# Changing a minibinder for an Actinomycetes HEAT repeat protein

The target is a HEAT repeat-containing protein from Actinomycetes.

Target sequence: MTAAKRFERAMRLMRRHDPQSQEDGFRLLLPHAADHVGELLQAFADEHDHGLRCWLLELIGAARSPAALPLLVEQLHGDDTSLREWAARGLRLLDTKPAREHLWRARADGLIG

Starting binder: PYELVRIYLMRLRDMGYITEEEFKELLERVIAKAKERGLTDEEAVARLREAVGRDPKNAFNAAKEEFQ

Co-folded model of the target and the binder:
Amino acid sequence: MTAAKRFERAMRLMRRHDPQSQEDGFRLLLPHAADHVGELLQAFADEHDHGLRCWLLELIGAARSPAALPLLVEQLHGDDTSLREWAARGLRLLDTKPAREHLWRARADGLIG
Amino acid sequence: PYELVRIYLMRLRDMGYITEEEFKELLERVIAKAKERGLTDEEAVARLREAVGRDPKNAFNAAKEEFQ
């Protein structure tokens, strides 16, 4: 399966209405998240469904890409509790100096635990 | 300790298959039962996924029954 077909199939599965199919799509993409950073960032920007935005942000964090830092920081400061939790996890996985500094500051400001 | 269980349950909550209150209850129950039964984090998630997959429209009850 080509990388482009993998991403498209994973998104199709995650958009279904049963958790088994959705998780199958998520798990298809998870080990390859680093190969799809641009596609994941674009999909998150375009997505309006709350649950799918959360799963996309988890995948973006799993990619461990410095390119995701601005988005992770943005969601860390947003008003959605679930997106903040996934952003914080993504920053922990990224574990660069800027990521650690943003986490420390967010904790000091009471945004996360 | 049981971070994969927490992550899986967060995914269910975020997609709307369980409520926030159901998430809190399941998290406490699954961790307690997994420790009691000597299940690893991965084994507990596998059991959760299997139980939910059998009855996805009743995810909370399926998970609760698996970890009774």
């Amino acid at each position: 399966m080509t990388a482009a077909k993998r991403f498209e199939r994973a998104m199709r599965l995650m958009r279904r209405h049963d958790p088994q199919s959705q998780e199958d799509g998520f798990r298809l993409l998870l080990p390859h998240a680093a190969d799809h950073v641009g596609e994941l960032l674009q999909a998150f920007a375009d997505e309006h469904d709350h649950g799918l935005r959360c799963w996309l942000l988890e995948l973006i964090g799993a990619a461990r890409s410095p390119a995701a830092l601005p988005l992770l920081v943005e969601q860390l400061h947003g008003d959605d509790t679930s997106l903040r939790e996934w952003a914080a996890r993504g920053l922990r996985l990224l574990d660069t100096k800027p990521a650690r500094e943003h986490l420390w500051r967010a904790r000091a400001d009471g945004l996360i635990g | 300790p049981y971070e994969l269980v927490r992550i899986y349950l967060m995914r269910l909550r975020d997609m709307g298959y369980i409520t926030e209150e159901e998430f809190k209850e399941l998290l406490e129950r699954v961790i307690a039962k997994a420790k009691e039964r000597g299940l690893t984090d991965e084994e507990a998630v596998a059991r959760l996924r299997e139980a939910v997959g059998r009855d996805p429209k009743n995810a909370f009850n399926a998970a609760k029954e698996e970890f009774q």

Every structure and binding outcome here is a computed prediction, with no affinity measurement behind it.

## Design 1: M15Y

Q: Where does M15Y land relative to the parent sequence, the best design so far?

A: Below it in predicted binding. Binder M15, in helix 1, rests against target Q22, G51, L52 and W55. Tyrosine keeps these contacts and hydrogen-bonds to the backbone of target M14. However, binder R6 loses its salt bridge to target E85, and binder R11 its hydrogen bond to the target W55 backbone. The rigid ring may unsettle the helix.

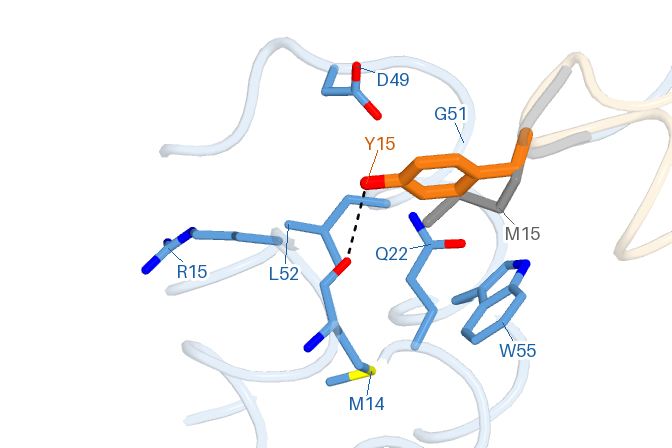
M15Y near target M14, Q22 and W55, with the old side chain gray, the new one orange and target residues blue. Dashes in these pictures mark polar contacts in a single prediction; the description keeps to bonds found in a majority of the models.

## Design 2: M15R

Q: Is M15R a gain-of-affinity change?

A: Yes, predicted affinity improves. Arginine preserves methionine's packing and reaches the backbone of target M14, as tyrosine does, but without the losses elsewhere. A long, flexible chain with a polar tip seems to fit here. M15R joins the parent sequence.

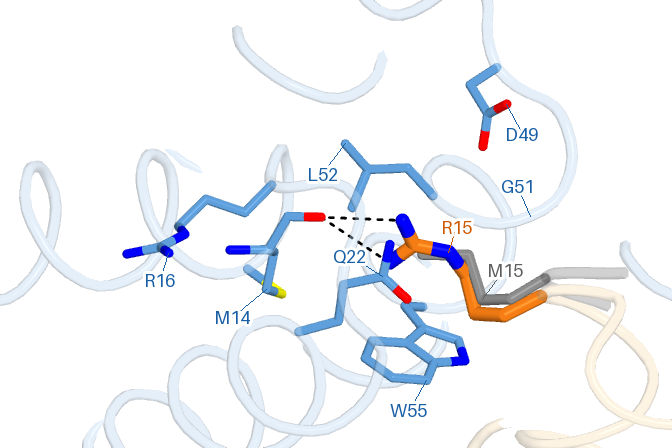
M15R beside target M14, Q22, L52 and W55.

## Design 3: R11N and R15Q

Q: Do R11N and R15Q together make binding tighter or looser?

A: Much looser, by prediction, with no reliable bound arrangement. In the parent sequence, binder R11 lies against target F26, W55 and W86 and forms a salt bridge with target E58. Both replacements are shorter and uncharged, so they may lack the necessary reach, but their effects cannot be separated.

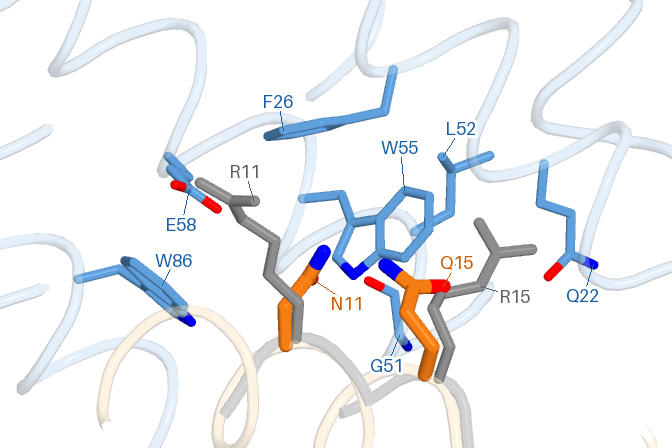
R11N and R15Q laid onto the parent's pose, near target Q22, F26, W55, E58 and W86.

## Design 4: D14L

Q: How does D14L affect recognition of the target?

A: Predicted recognition suffers badly. Binder D14, in helix 1, sits against target C54 and hydrogen-bonds to target S82 and W86. With leucine, no convincing complex emerges. Its bulkier, greasy end may be hard to accommodate in this partly polar spot.

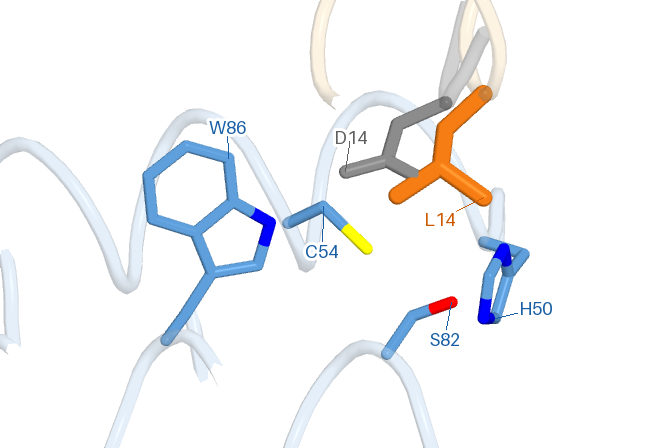
D14L among target H50, C54, S82 and W86.

## Design 5: R15H and P56W

Q: Where does the R15H and P56W variant stand against the parent sequence?

A: Below it in modelled binding. Histidine still touches target G51 and W55 but gives up target M14, Q22 and L52. In a binder loop, W56 keeps proline's contact with target P19 and adds target D18. Histidine's shorter reach is a plausible cause, though the tryptophan could also contribute.

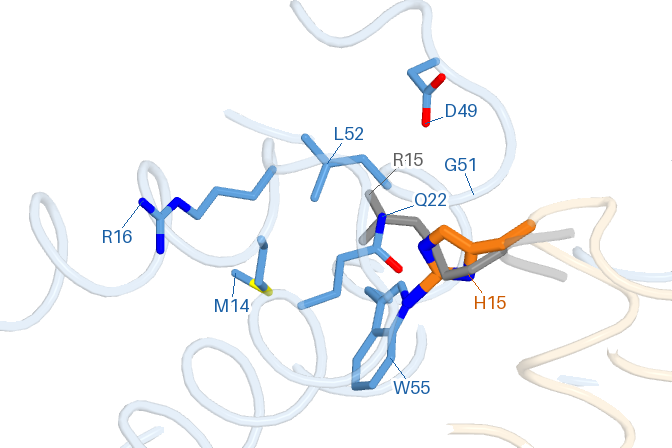
R15H near target M14, Q22, G51, L52 and W55.

## Design 6: D14L and R49E

Q: Does combining D14L with R49E raise affinity?

A: No, expected affinity falls sharply, and the binder's placement is uncertain. Binder R49, in helix 3, pairs with target E23 but also lies near positively charged target R27. Glutamate would reverse both the attraction and the repulsion. Since D14L alone already does similar damage, we learn little about R49E.

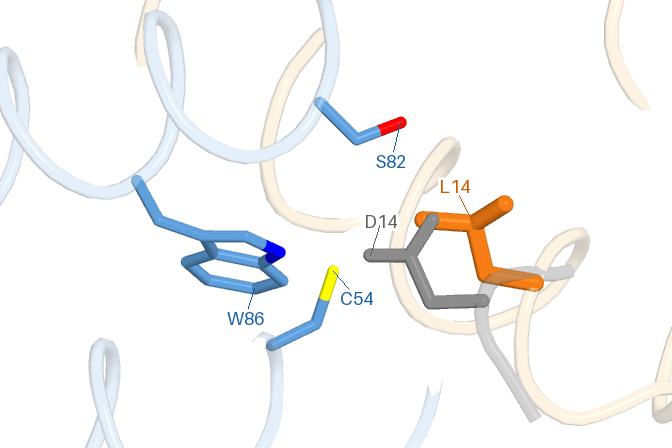
D14L next to target C54, S82 and W86.

## Design 7: M10R

Q: Does M10R bind more tightly or more loosely than the parent sequence?

A: More loosely, the prediction says. Like methionine, the new arginine lies against target E85 and W86. It also forms a salt bridge with E85, but binder R6, one helical turn away, loses its own. The arginines may be competing for one partner, so the extra charge buys little.

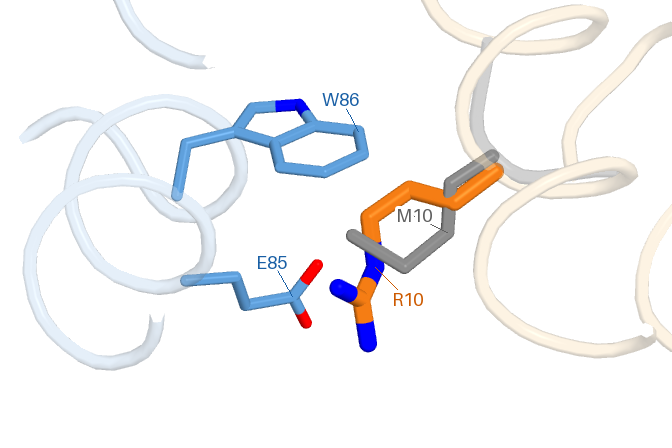
M10R against target E85 and W86.

## Design 8: E3Q and R13H

Q: What do E3Q and R13H do to recognition?

A: Computed recognition weakens. Binder E3 only grazes target R89, whereas binder R13 hydrogen-bonds to target S82 and forms a salt bridge with target E85. Neither replacement holds a lasting contact. Losing the arginine looks like the larger cost, although this pair cannot establish that.

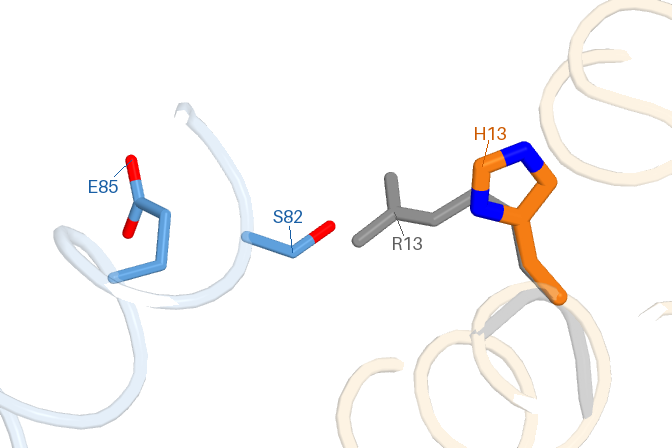
R13H near target S82 and E85.

## Design 9: D14H

Q: Where does D14H fall relative to the parent sequence?

A: Far below it in predicted binding. Histidine retains aspartate's contact with target C54 and its hydrogen bonds to target S82 and W86. Yet binder R11 comes away from W86, and binder R13 loses its bond to S82. The ring may crowd the site despite having suitable hydrogen-bonding chemistry.

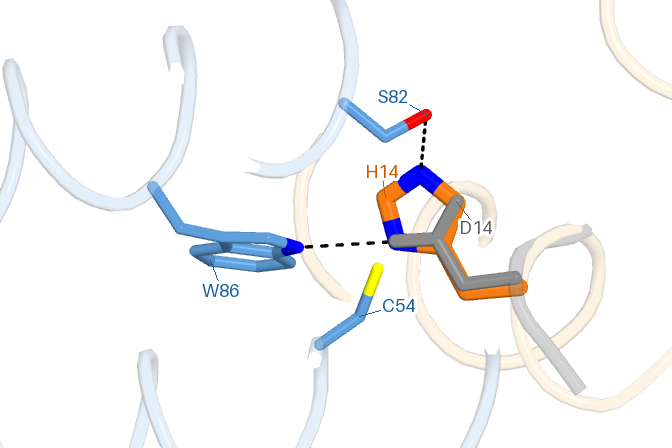
D14H among target C54, S82 and W86.

## Design 10: R15L

Q: Is R15L a change that gains affinity?

A: No, modelled affinity drops steeply. Leucine still meets target Q22, G51 and W55, but loses target L52 and the bond to the target M14 backbone. Binder I7 also parts from target R89. Methionine manages without that bond, so leucine's shorter, branched shape is probably part of the problem.

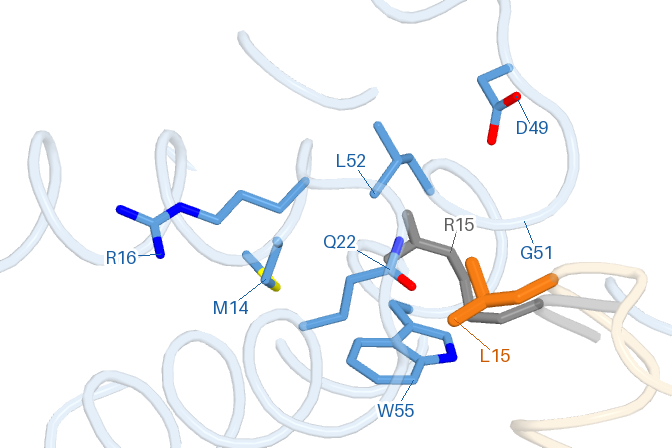
R15L near target M14, Q22, G51, L52 and W55.

## Design 11: E3F and R13W

Q: Do E3F and R13W tighten or loosen the binder's hold?

A: They are predicted to loosen it greatly, leaving no dependable pose. Both put aromatic rings in place of charges on helix 1, and tryptophan cannot reproduce binder R13's salt bridge to target E85. That loss or the added bulk could be responsible, and neither change is tested alone.

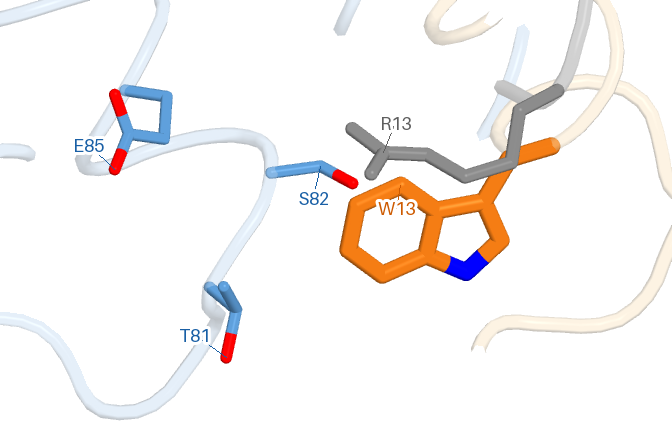
R13W beside target T81, S82 and E85.

## Design 12: R11Y

Q: What is the effect of R11Y on recognition?

A: Predicted recognition deteriorates severely, and the complex has no clear arrangement. Tyrosine might seem a natural partner for target F26, W55 and W86. Arginine, however, can lie along those rings while also pairing with target E58 and bonding to the W55 backbone. That combination of flexibility, reach and charge appears hard to replace.

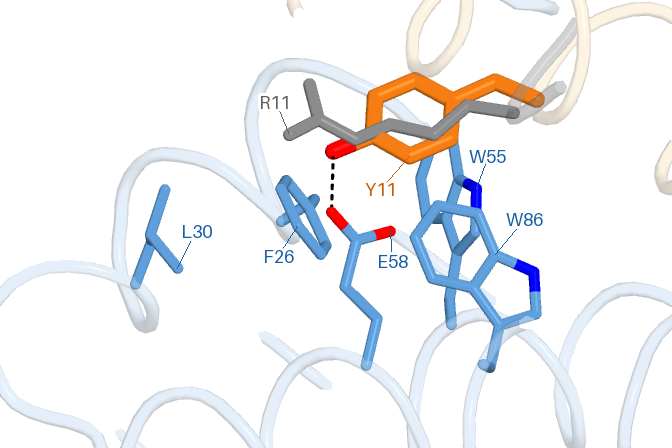
R11Y among target F26, W55, E58 and W86.

## Design 13: I31E and G53A

Q: Where do I31E and G53A place the binder relative to the parent sequence?

A: Above it in computed binding. Binder position 31, in helix 2, has no lasting target contact before or after. Position 53, in helix 3, just brushes target Q20 either way, and binder R13 loses its hydrogen bond to target S82. The contacts do not explain the gain. Alanine generally stabilizes helices better than glycine, but neither change can be credited alone. Both enter the parent sequence.

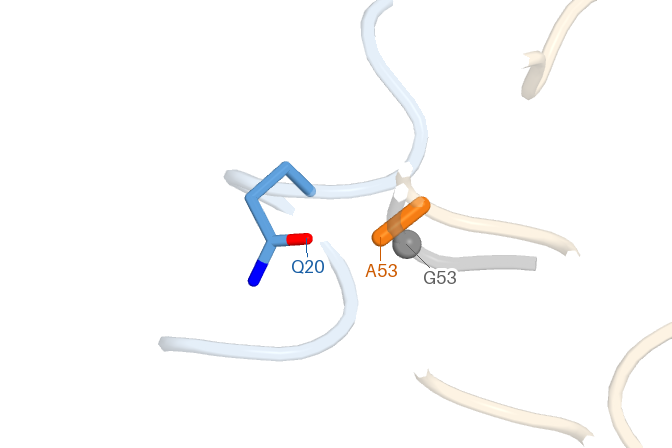
G53A beside target Q20.

## Design 14: D14M

Q: Does D14M improve affinity?

A: No, predicted affinity is much lower. Methionine touches target C54 and S82, but aspartate's hydrogen bonds disappear. The binder shifts on the target, and its R11 leaves target W86. Even a flexible side chain seems to need more room than this site offers.

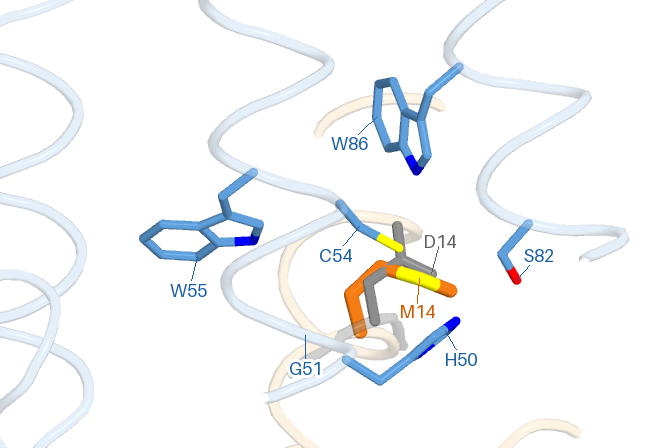
D14M near target C54, W55, S82 and W86.

## Design 15: Y8L

Q: Is the Y8L variant a tighter or a looser binder?

A: Looser, according to the prediction. Binder Y8, in helix 1, makes only glancing contact with target E23, and leucine loses even that. A new salt bridge between binder E3 and target R92 does not compensate. Tyrosine may matter more than its light contact suggests, perhaps by supporting its neighbors.

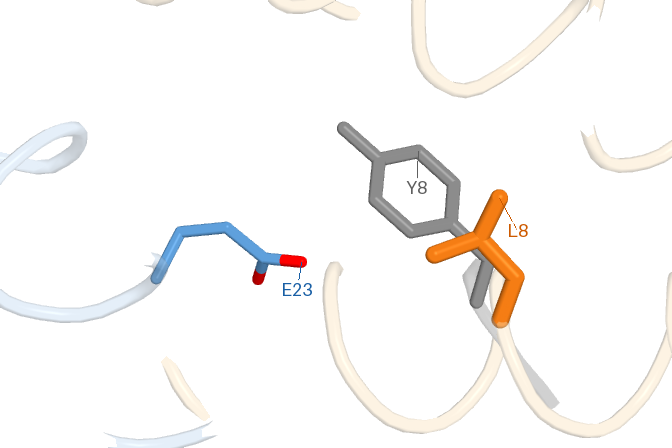
Y8L near target E23.

## Design 16: D14A

Q: How well does the binder recognize the target with D14A?

A: About as well as the parent sequence, in the model. Alanine keeps the contact with target C54 but cannot hydrogen-bond to target S82 or W86. Binder R15 gains packing against target L52, while binder R11 loses packing against target E58 and W86. Set beside leucine, histidine and methionine, this suggests that small size matters more than hydrogen bonding here. The parent sequence keeps D14.

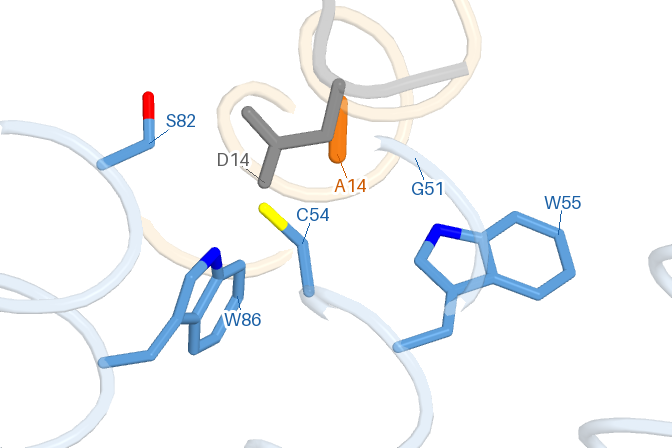
D14A among target C54, S82 and W86.

## Design 17: D14R

Q: Where does D14R land against the parent sequence?

A: Far below it in expected binding, with no trustworthy pose. Arginine reverses the charge and puts a much longer chain where aspartate nestles among target C54, S82 and W86. Crowding would fit the other results at this position, though charge may add to the penalty.

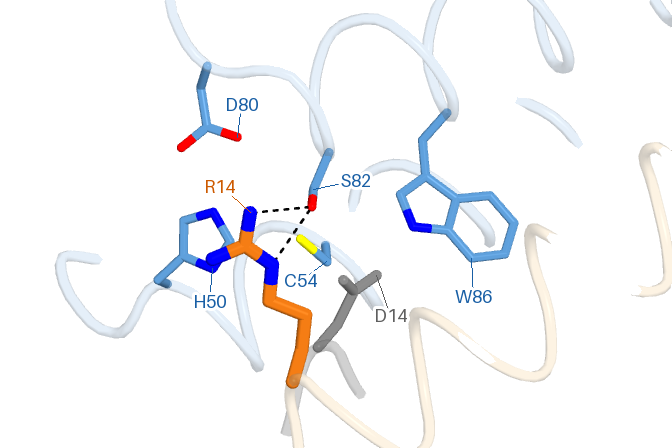
D14R near target C54, D80, S82 and W86.

## Design 18: I7L

Q: Is I7L a gain-of-affinity change?

A: Yes, predicted affinity rises greatly. Leucine rests against target W86 and R89, just as isoleucine does, so the visible differences lie elsewhere. Binder Y8 settles against target E23. Binder R11 takes over the salt bridge to E23 from binder R49, leaving target W86 and approaching positively charged target R27. Leucine branches farther from the backbone and favors helices more than isoleucine, which may help helix 1 seat itself. I7L is kept.

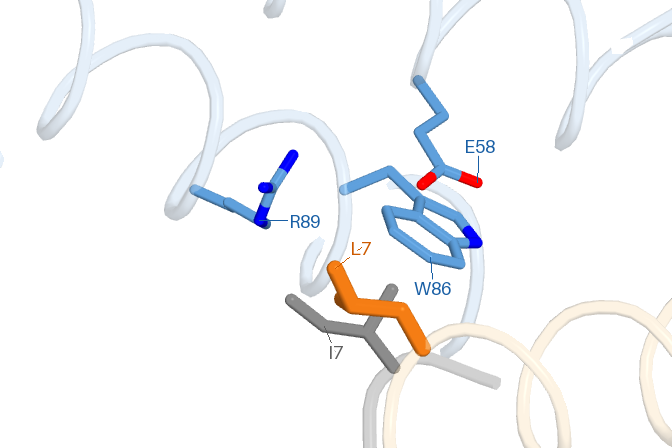
I7L near target E58, W86 and R89.

## What this target wants from a binder

The best design overall is design 18, which carries I7L, M15R, I31E and G53A and is predicted to bind far better than the starting binder.

Final sequence: PYELVRLYLMRLRDRGYITEEEFKELLERVEAKAKERGLTDEEAVARLREAVARDPKNAFNAAKEEFQ

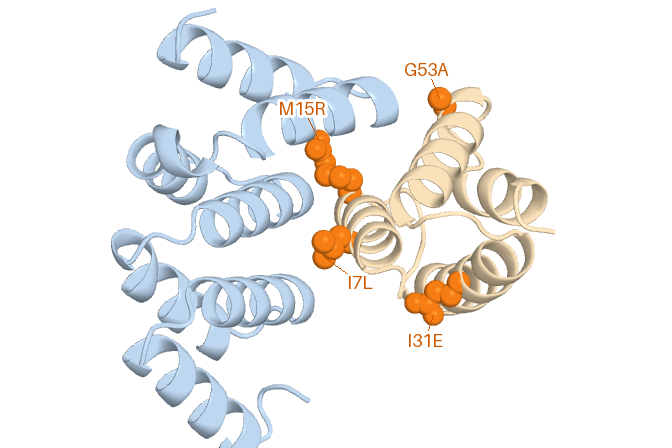
The final complex, with the target pale blue, the binder pale orange and side chains that differ from the start as orange spheres.

The predictions favor an interface carried mainly by binder helix 1. At position 7 they prefer leucine against target W86 and R89, and at position 10 methionine against target E85 and W86. Position 8 does better with tyrosine than leucine, beside target E23.

They also favor well-placed arginines. Binder R11 lies along target F26 and W55 and pairs with target E23 and E58. Binder R15 spans target Q22, G51 and W55 to reach the target M14 backbone. Binder R13 pairs with target E85, though it is only tested alongside other changes. Position 14 appears to need a compact residue, aspartate or alanine, against target C54.

Outside helix 1, binder Y17, V52, A53 and P56 cover the patch around target P19, Q20 and Q22, and binder R49 pairs with target D24. Their individual value is untested, and E31 and A53 are supported only as a pair.

The predictions argue against bulk at binder position 14, rings or leucine at 15, tyrosine at 11, and another arginine at 10. An added hydrogen bond or salt bridge is no guarantee of better predicted binding, so judge each change by how its neighbors fare too.